# Mutations in a minibinder against a Halanaerobium hydrolase

A histidine on a glutamate-rich helix, one turn from a tyrosine, marked the site on this target, a HAD-superfamily hydrolase (subfamily IA, variant 3) from Halanaerobium. The 67-residue minibinder faced it with two helices.

Target sequence: MIKAVIFDMDGVIVDSEPIYEKADKEIFQRYGINLSDKELQNYIGVNLLDIWTDLFNKYHFKGEYKDYEVEDFIEEHVHGHYKVLSESDELALMPGIKEWFEYFKAKSYKMIIASSSYEPIIELIYQKFGLAKYMEGYVDGNSVEKGKPEPDIFLQAAENLGVKAEECLVIEDSEHGISAANQAGMKSIGFDRDTDYNQDLSSADILIKEFNQQNLEKLSL

Starting binder: MSDDDFDGLSRVELYQAIFDIYDRLQDELPVLVAARDGAGGAERARIEAQIERVRALMRFFWDLFKR

Modelled complex:
């Protein structure tokens, strides 16, 4: 029996990816990195440590960046994300997600965020949208040993809620996130909002394209 | 006295304050690099030491920010 809902943040709670995408292109271009659309898609839902570890192994950096370590890139990248989010007037809740929060709250489901982002990023969004009304907190990407597609973040979320993995429903929009939920032994909803990010969500237990009442009634919780 | 009496800042306000300091330090680096590249001798060495200090401060505030 499901007792808890674990939400990914970016692309599920908030439509932040377009904001990040512009910032990320500028950031990578600064370092001389030119990523294909496929490479960018492979990083959706992956924390920055894993992304930069991968990039650090693939690329040679020049000029002021030749002596950079992975932590230097993460530091500047997180700063760049925080800057664009804190300055954006376009950041909004995903359409319909608030109604889903209200439904789960009325049914006494425990709720928590599990995000690959660093805590200050999550806290900014958490406060901006009053998520403490619904959530028992969050698990950030830096607080777990291994990021998505490893199950660590979702297992930690279940532990924080005091529930079993099989009592959890994960809502995700990324292939890596669905894989992490499956490896955690949790039921999953793949939120496929038809973006240009081309995530393969076919391994999810349920596929939805909208947070609407019809899809909420289909959950059979 | 409660933590509210001492703090006066929410977590997000604290993160924003740390971010603002980091942002100013980061903005200084291109200026210092340009000045270093245009200098020689002892002046160049002095500017290089300042760049190292700015980067050390950036790392310090990043460590506070990510916690």
């Amino acid at each position: 029996m499901i007792k808890a809902v674990i939400f990914d943040m970016d692309g599920v709670i908030v439509d932040s990816e377009p904001i990040y995408e512009k910032a990320d292109k500028e950031i990578f271009q600064r370092y001389g990195i030119n990523l294909s659309d496929k490479e960018l898609q492979n990083y959706i839902g992956v924390n920055l440590l894993d992304i930069w570890t991968d990039l650090f192994n693939k690329y040679h950096f020049k000029g002021e960046y030749k002596d950079y370590e992975v932590e230097d890139f993460i530091e500047e990248h997180v700063h760049g994300h925080y800057k664009v989010l804190s300055e954006s007037d376009e950041l909004a809740l995903m359409p319909g997600i608030k109604e889903w929060f209200e439904y789960f709250k009325a049914k006494s489901y425990k709720m928590i965020i599990a995000s690959s982002s660093y805590e200050p990023i999550i806290e900014l969004i958490y406060q901006k949208f009053g998520l403490a009304k619904y959530m028992e907190g969050y698990v950030d990407g830096n607080s777990v040993e291994k990021g998505k597609p490893e199950p660590d973040i979702f297992l930690q979320a279940a532990e924080n809620l005091g529930v079993k993995a099989e009592e959890c429903l994960v809502i995700e929009d990324s292939e890596h996130g669905i894989s992490a939920a499956n490896q955690a032994g949790m039921k999953s909803i793949g939120f496929d909002r038809d973006t240009d990010y081309n995530q393969d969500l076919s391994s999810a237990d349920i596929l939805i394209k909208e947070f609407n009442q019809q899809n909420l009634e289909k959950l059979s919780l | 006295m409660s933590d509210d009496d001492f703090d006066g800042l929410s977590r997000v306000e604290l993160y924003q304050a740390i971010f603002d300091i980091y942002d100013r330090l980061q903005d200084e680096l291109p200026v210092l690099v340009a000045a270093r590249d245009g200098a020689g001798g002892a002046e160049r060495a002095r500017i290089e030491a300042q760049i190292e200090r700015v980067r050390a401060l950036m790392r310090f505030f990043w460590d506070l920010f990510k916690r």

All structures and binding changes here were computed, and none was checked by experiment. Each mutant was made from the running best.

## Mutant 1: Y22W

Binder Y22, on helix 1, hydrogen-bonded to target E75 and lay against E75 and H79. Relative to the starting design, Y22W made the predicted interaction stronger. Tryptophan kept those contacts and reached target E76, suggesting that the larger ring covered more of the helix. Binder R11 also gained a hydrogen bond to target Y138. Y22W was carried forward.

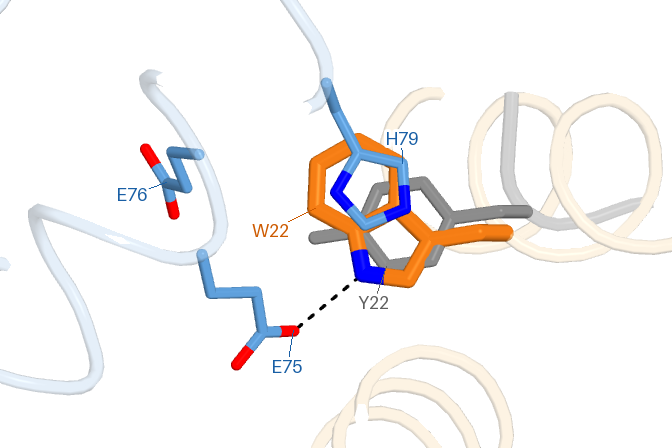
Y22W beside target E75, E76 and H79, with the old side chain gray, the new one orange and target residues blue. The close-ups each come from a single predicted structure, whose polar contacts are dashed; the discussion ignores those that don't recur across predictions.

## Mutant 2: R67P

R67, the binder's last residue, only grazed target E119. With R67P in place, modelled binding was far worse. Proline met target N142, but binder R36 and R55 lost their salt bridges to target E64, and binder F65 left target Y82. A stiffer tail may have shifted how the binder sat.

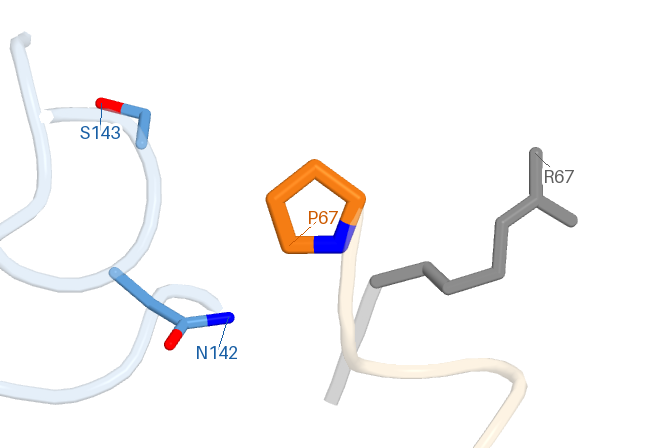
R67P beside target N142 and S143.

## Mutant 3: R36P

Binder R36, on helix 1, formed a salt bridge with target E64. R36P was predicted to be highly unfavorable for binding. Proline made no lasting target contact, and distant contacts rearranged, with binder Q16 losing its hydrogen bond to target Y82. Besides removing the charge, proline probably distorted the helix, since it lacks a backbone amide hydrogen.

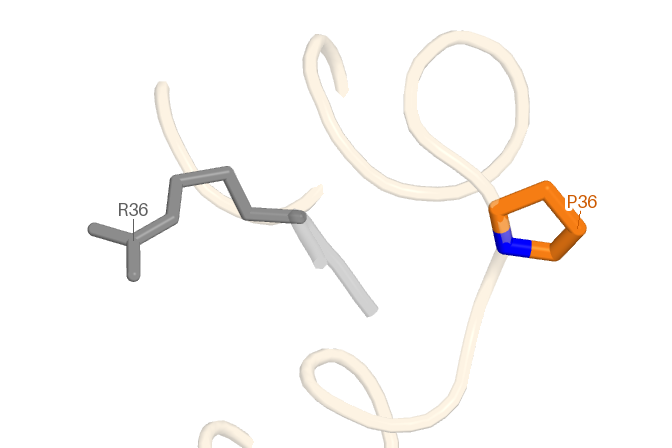
R36P, with the old binder overlaid on the new pose and no target residue near enough to draw.

## Mutant 4: W62F

Binder W62, on helix 2, hydrogen-bonded to target E71 and rested against I74, E75, V78, H79 and Y118. Carrying W62F, the design was expected to bind more weakly than the running best. Phenylalanine kept only target I74, E75 and V78, probably because it is smaller and has no NH to offer E71.

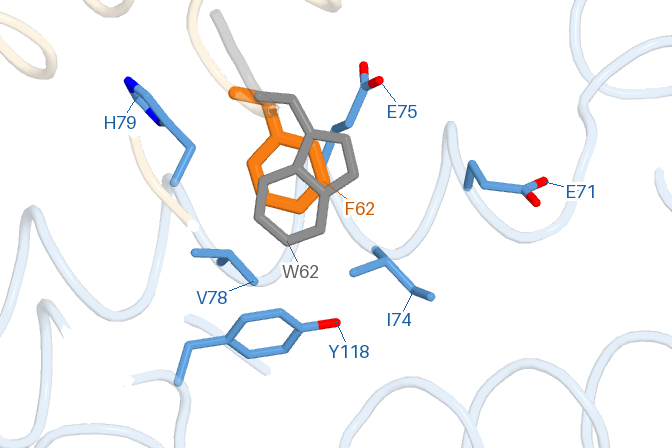
W62F among target E71, I74, E75, V78, H79 and Y118.

## Mutant 5: F19H

Binder F19, on helix 1, lay against target H79, Y82 and K83. Relative to the running best, F19H strengthened the computed interaction. Histidine kept these neighbors and added a hydrogen bond to target H79, the likely source of the gain. Binder Q16 also settled against target Y82. F19H joined Y22W in the running best.

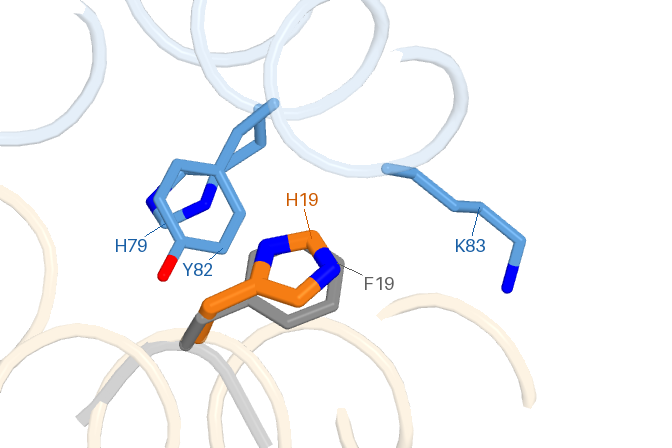
F19H beside target H79, Y82 and K83.

## Mutant 6: F65Q

Binder F65, late in helix 2, sat among target V78, H79, Y82 and P120. With F65Q in place, the binder was predicted to bind far worse. Glutamine hydrogen-bonded to target Y118 but retained only P120 of the old neighbors. Neither that bond nor new contacts from binder D23 to target H79 and K83 appeared to make up for the lost nonpolar ring.

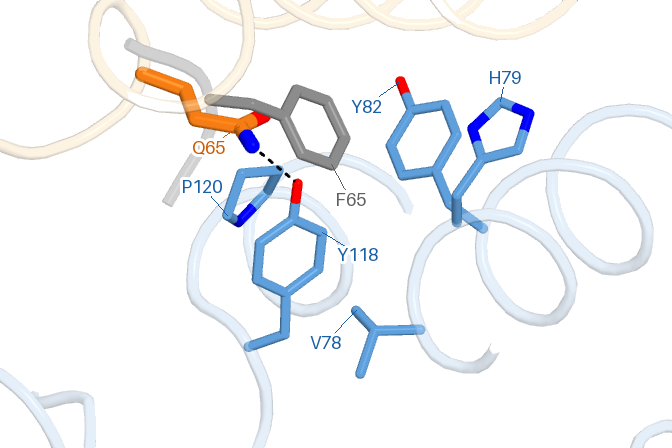
F65Q among target V78, H79, Y82, Y118 and P120.

## Mutant 7: Y15H

Binder Y15, on helix 1, hydrogen-bonded to target E119 and touched E119, P120 and E123. Y15H was roughly neutral for predicted binding and was not kept. Histidine gave up target E119 and met Y82, which binder Q16 released. The gains and losses may have offset each other.

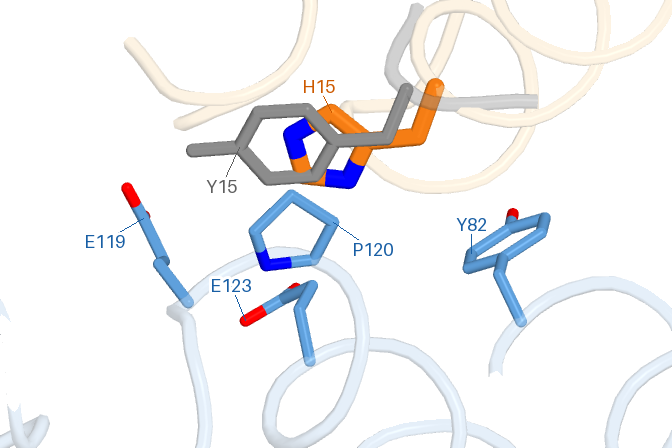
Y15H beside target Y82, E119, P120 and E123.

## Mutant 8: L64M

Binder L64, on helix 2, had no persistent contact with the target. Carrying L64M, the design was expected to bind much like the running best, which stayed unchanged. Methionine did not engage the target either, so this conservative swap probably lay outside the interface.

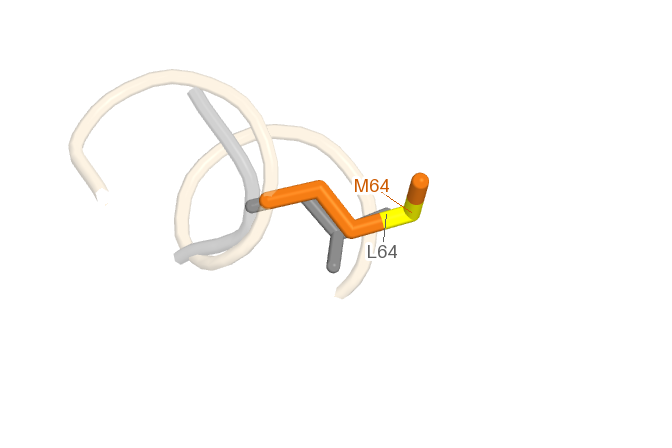
L64M, with no target residue near enough to draw.

## Mutant 9: W62F

With H19 now in the binder, W62 still hydrogen-bonded to target E71 and touched I74, E75, V78, H79 and Y118. Relative to the running best, W62F again weakened the predicted interaction. Contacts with target E71, H79 and Y118 disappeared as before, supporting a role for the indole's size and NH.

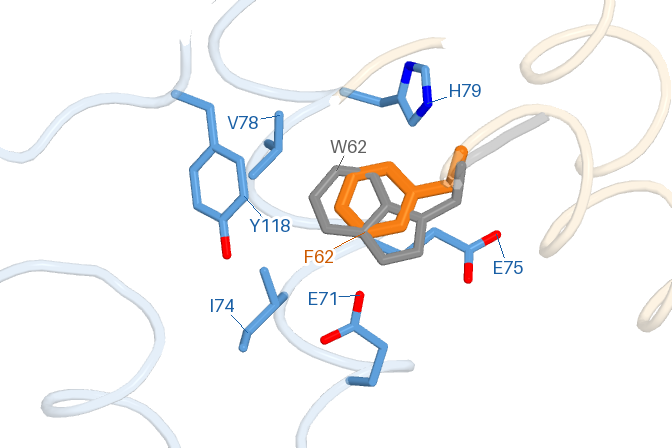
W62F beside target E71, I74, E75, V78, H79 and Y118.

## Mutant 10: F65Y

F65Y added a hydroxyl to the binder ring lying against target V78, H79, Y82 and P120. With it in place, computed binding was far worse. Tyrosine touched the same residues, so the contacts did not explain the drop. One possibility was the cost of burying a hydroxyl without a partner.

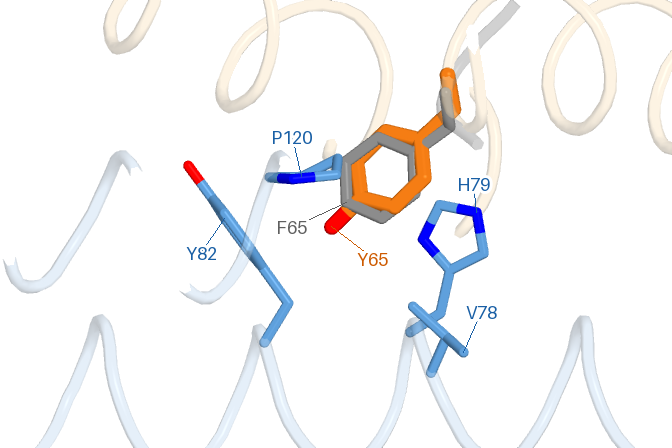
F65Y among target V78, H79, Y82 and P120.

## Mutant 11: W22N

Binder W22 covered target E75, E76 and H79 and hydrogen-bonded to E75. W22N was strongly unfavorable for modelled binding. Asparagine reached only target H79, probably being too short to span the patch. Binder Q16 also lost its hydrogen bond and packing with target Y82, and binder R36 its salt bridge to target E64.

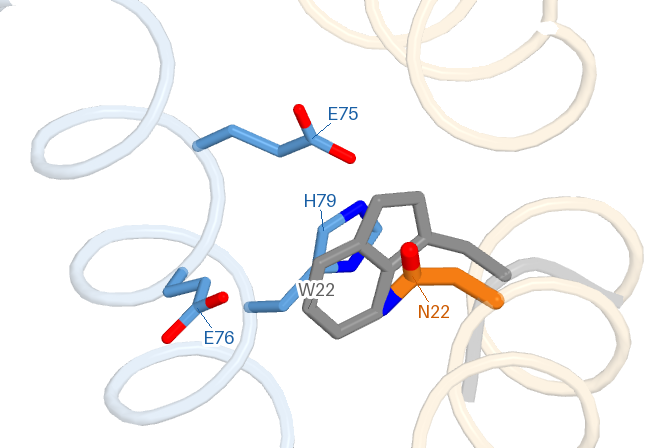
W22N beside target E75, E76 and H79.

## Mutant 12: H19Q

Binder H19 hydrogen-bonded to target H79 and rested on H79, Y82 and K83. Carrying H19Q, the binder was predicted to be about as strong as the running best, so histidine stayed. Glutamine lost target K83 but hydrogen-bonded to both the side chain and backbone of H79, while binder Q16 lost its hydrogen bonds to target Y82. Bonding to H79 seemed to matter more here than having a ring.

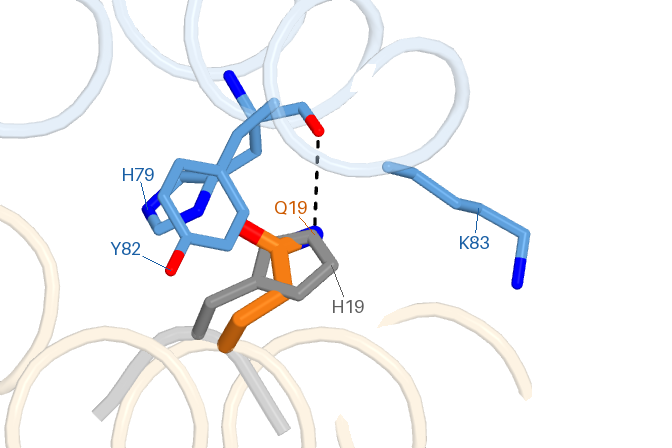
H19Q beside target H79, Y82 and K83.

## Mutant 13: F65L

F65L put an aliphatic side chain where the binder's ring met target V78, H79, Y82 and P120. Relative to the running best, it made the predicted interaction far weaker. Leucine kept only target H79 and P120, and the distant salt bridges to target E64 broke. Hydrophobicity alone was apparently not enough.

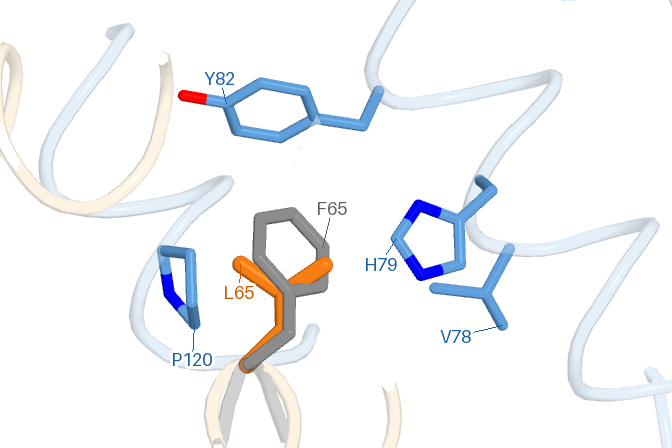
F65L among target V78, H79, Y82 and P120.

## Mutant 14: D23M

Binder D23, on helix 1, formed a salt bridge with target K83. With D23M in place, expected binding was about the same, and aspartate was retained. Methionine lay against K83, perhaps replacing the charge pair with packing. Binder Q16 and R55 lost contacts with target Y82 and E64, respectively, at no evident cost.

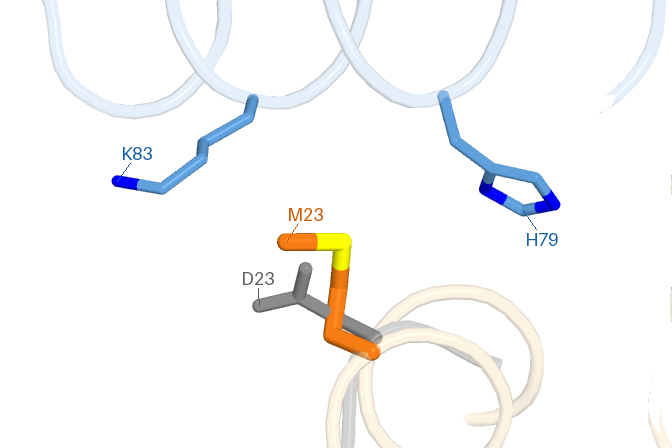
D23M beside target H79 and K83.

## Mutant 15: Q26I

Binder Q26, on helix 1, only brushed target E76. Q26I was computed to be about neutral for binding and was not adopted. Isoleucine sat more closely against E76, but a nonpolar contact with a charged residue probably offered little.

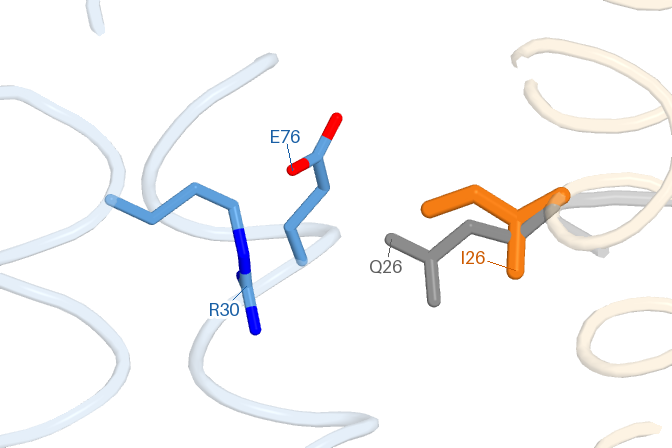
Q26I beside target R30 and E76.

## Mutant 16: D23E

D23E lengthened the binder's acidic partner for target K83. Carrying it, the design was predicted to bind about as well as the running best, which stayed unchanged. Glutamate kept the salt bridge and added packing against K83, whose flexible side chain may accommodate varied partners.

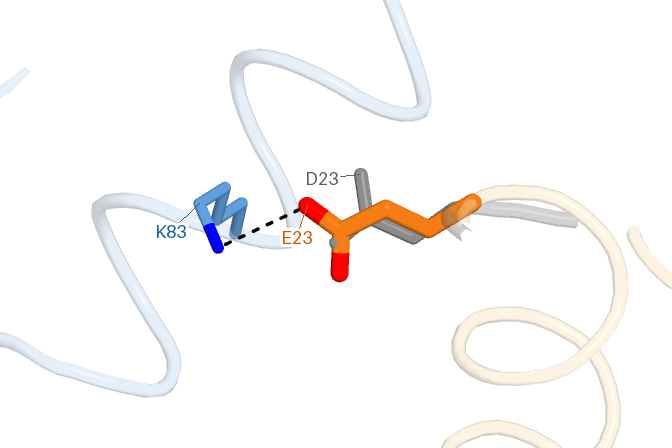
D23E beside target K83.

## Mutant 17: R55I

Binder R55, on helix 2, formed a salt bridge with target E64. Relative to the running best, R55I weakened the modelled interaction. Isoleucine found no stable partner, and binder R59 lost its salt bridge to target E75. This acidic stretch likely favored a long, positively charged side chain.

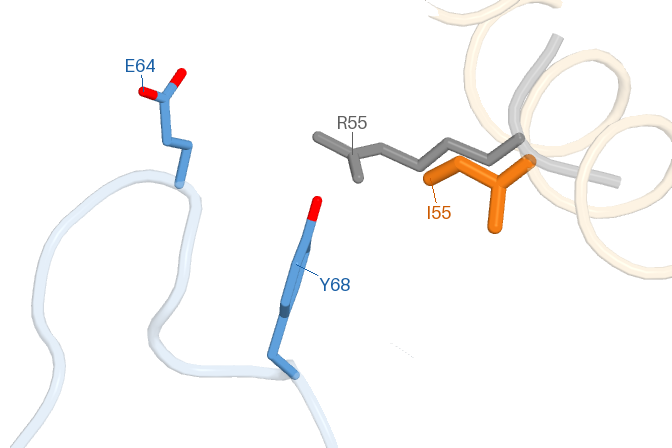
R55I beside target E64 and Y68.

## Mutant 18: F65V

F65V placed a short, branched side chain where the binder touched target V78, H79, Y82 and P120. With it in place, predicted binding was far worse. Valine reached only target P120, probably leaving the space underfilled. Binder K66 gained packing against target E71, while binder R55 lost its salt bridge to target E64.

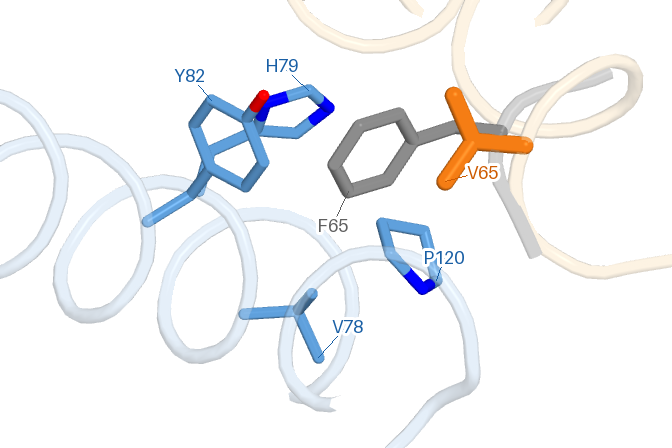
F65V among target V78, H79, Y82 and P120.

## The resulting design

The best design carried Y22W and F19H. It was predicted to bind far better than the starting binder, and its interface was modelled with confidence.

Final binder: MSDDDFDGLSRVELYQAIHDIWDRLQDELPVLVAARDGAGGAERARIEAQIERVRALMRFFWDLFKR

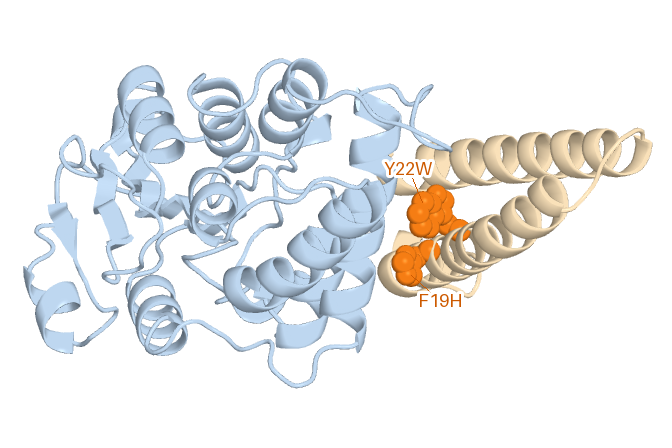
The whole final complex, with the target pale blue, the binder pale orange and the side chains changed by Y22W and F19H as orange spheres.

## What the target wanted from a binder

The predictions favored aromatic side chains gathered around target H79. At binder positions 22 and 62 they preferred tryptophan, which combined broad packing with a hydrogen bond to target E75 or E71, respectively. At binder position 65 they preferred phenylalanine against target V78, H79, Y82 and P120. Binder position 19 did best with a hydrogen-bonding partner for target H79, either histidine or glutamine.

Around this core, basic residues suited the target's acids in the models. Binder R36 and R55 paired with target E64, while binder R59 and K66, never mutated, bridged to acids on the central target helix. Binder positions 15, 23, 26 and 64 tolerated the mutations tried without benefit. The predictions argued against smaller side chains at 22 or 62, smaller or more polar ones at 65 (even tyrosine), losing the charge at 55, and proline at 36 or 67.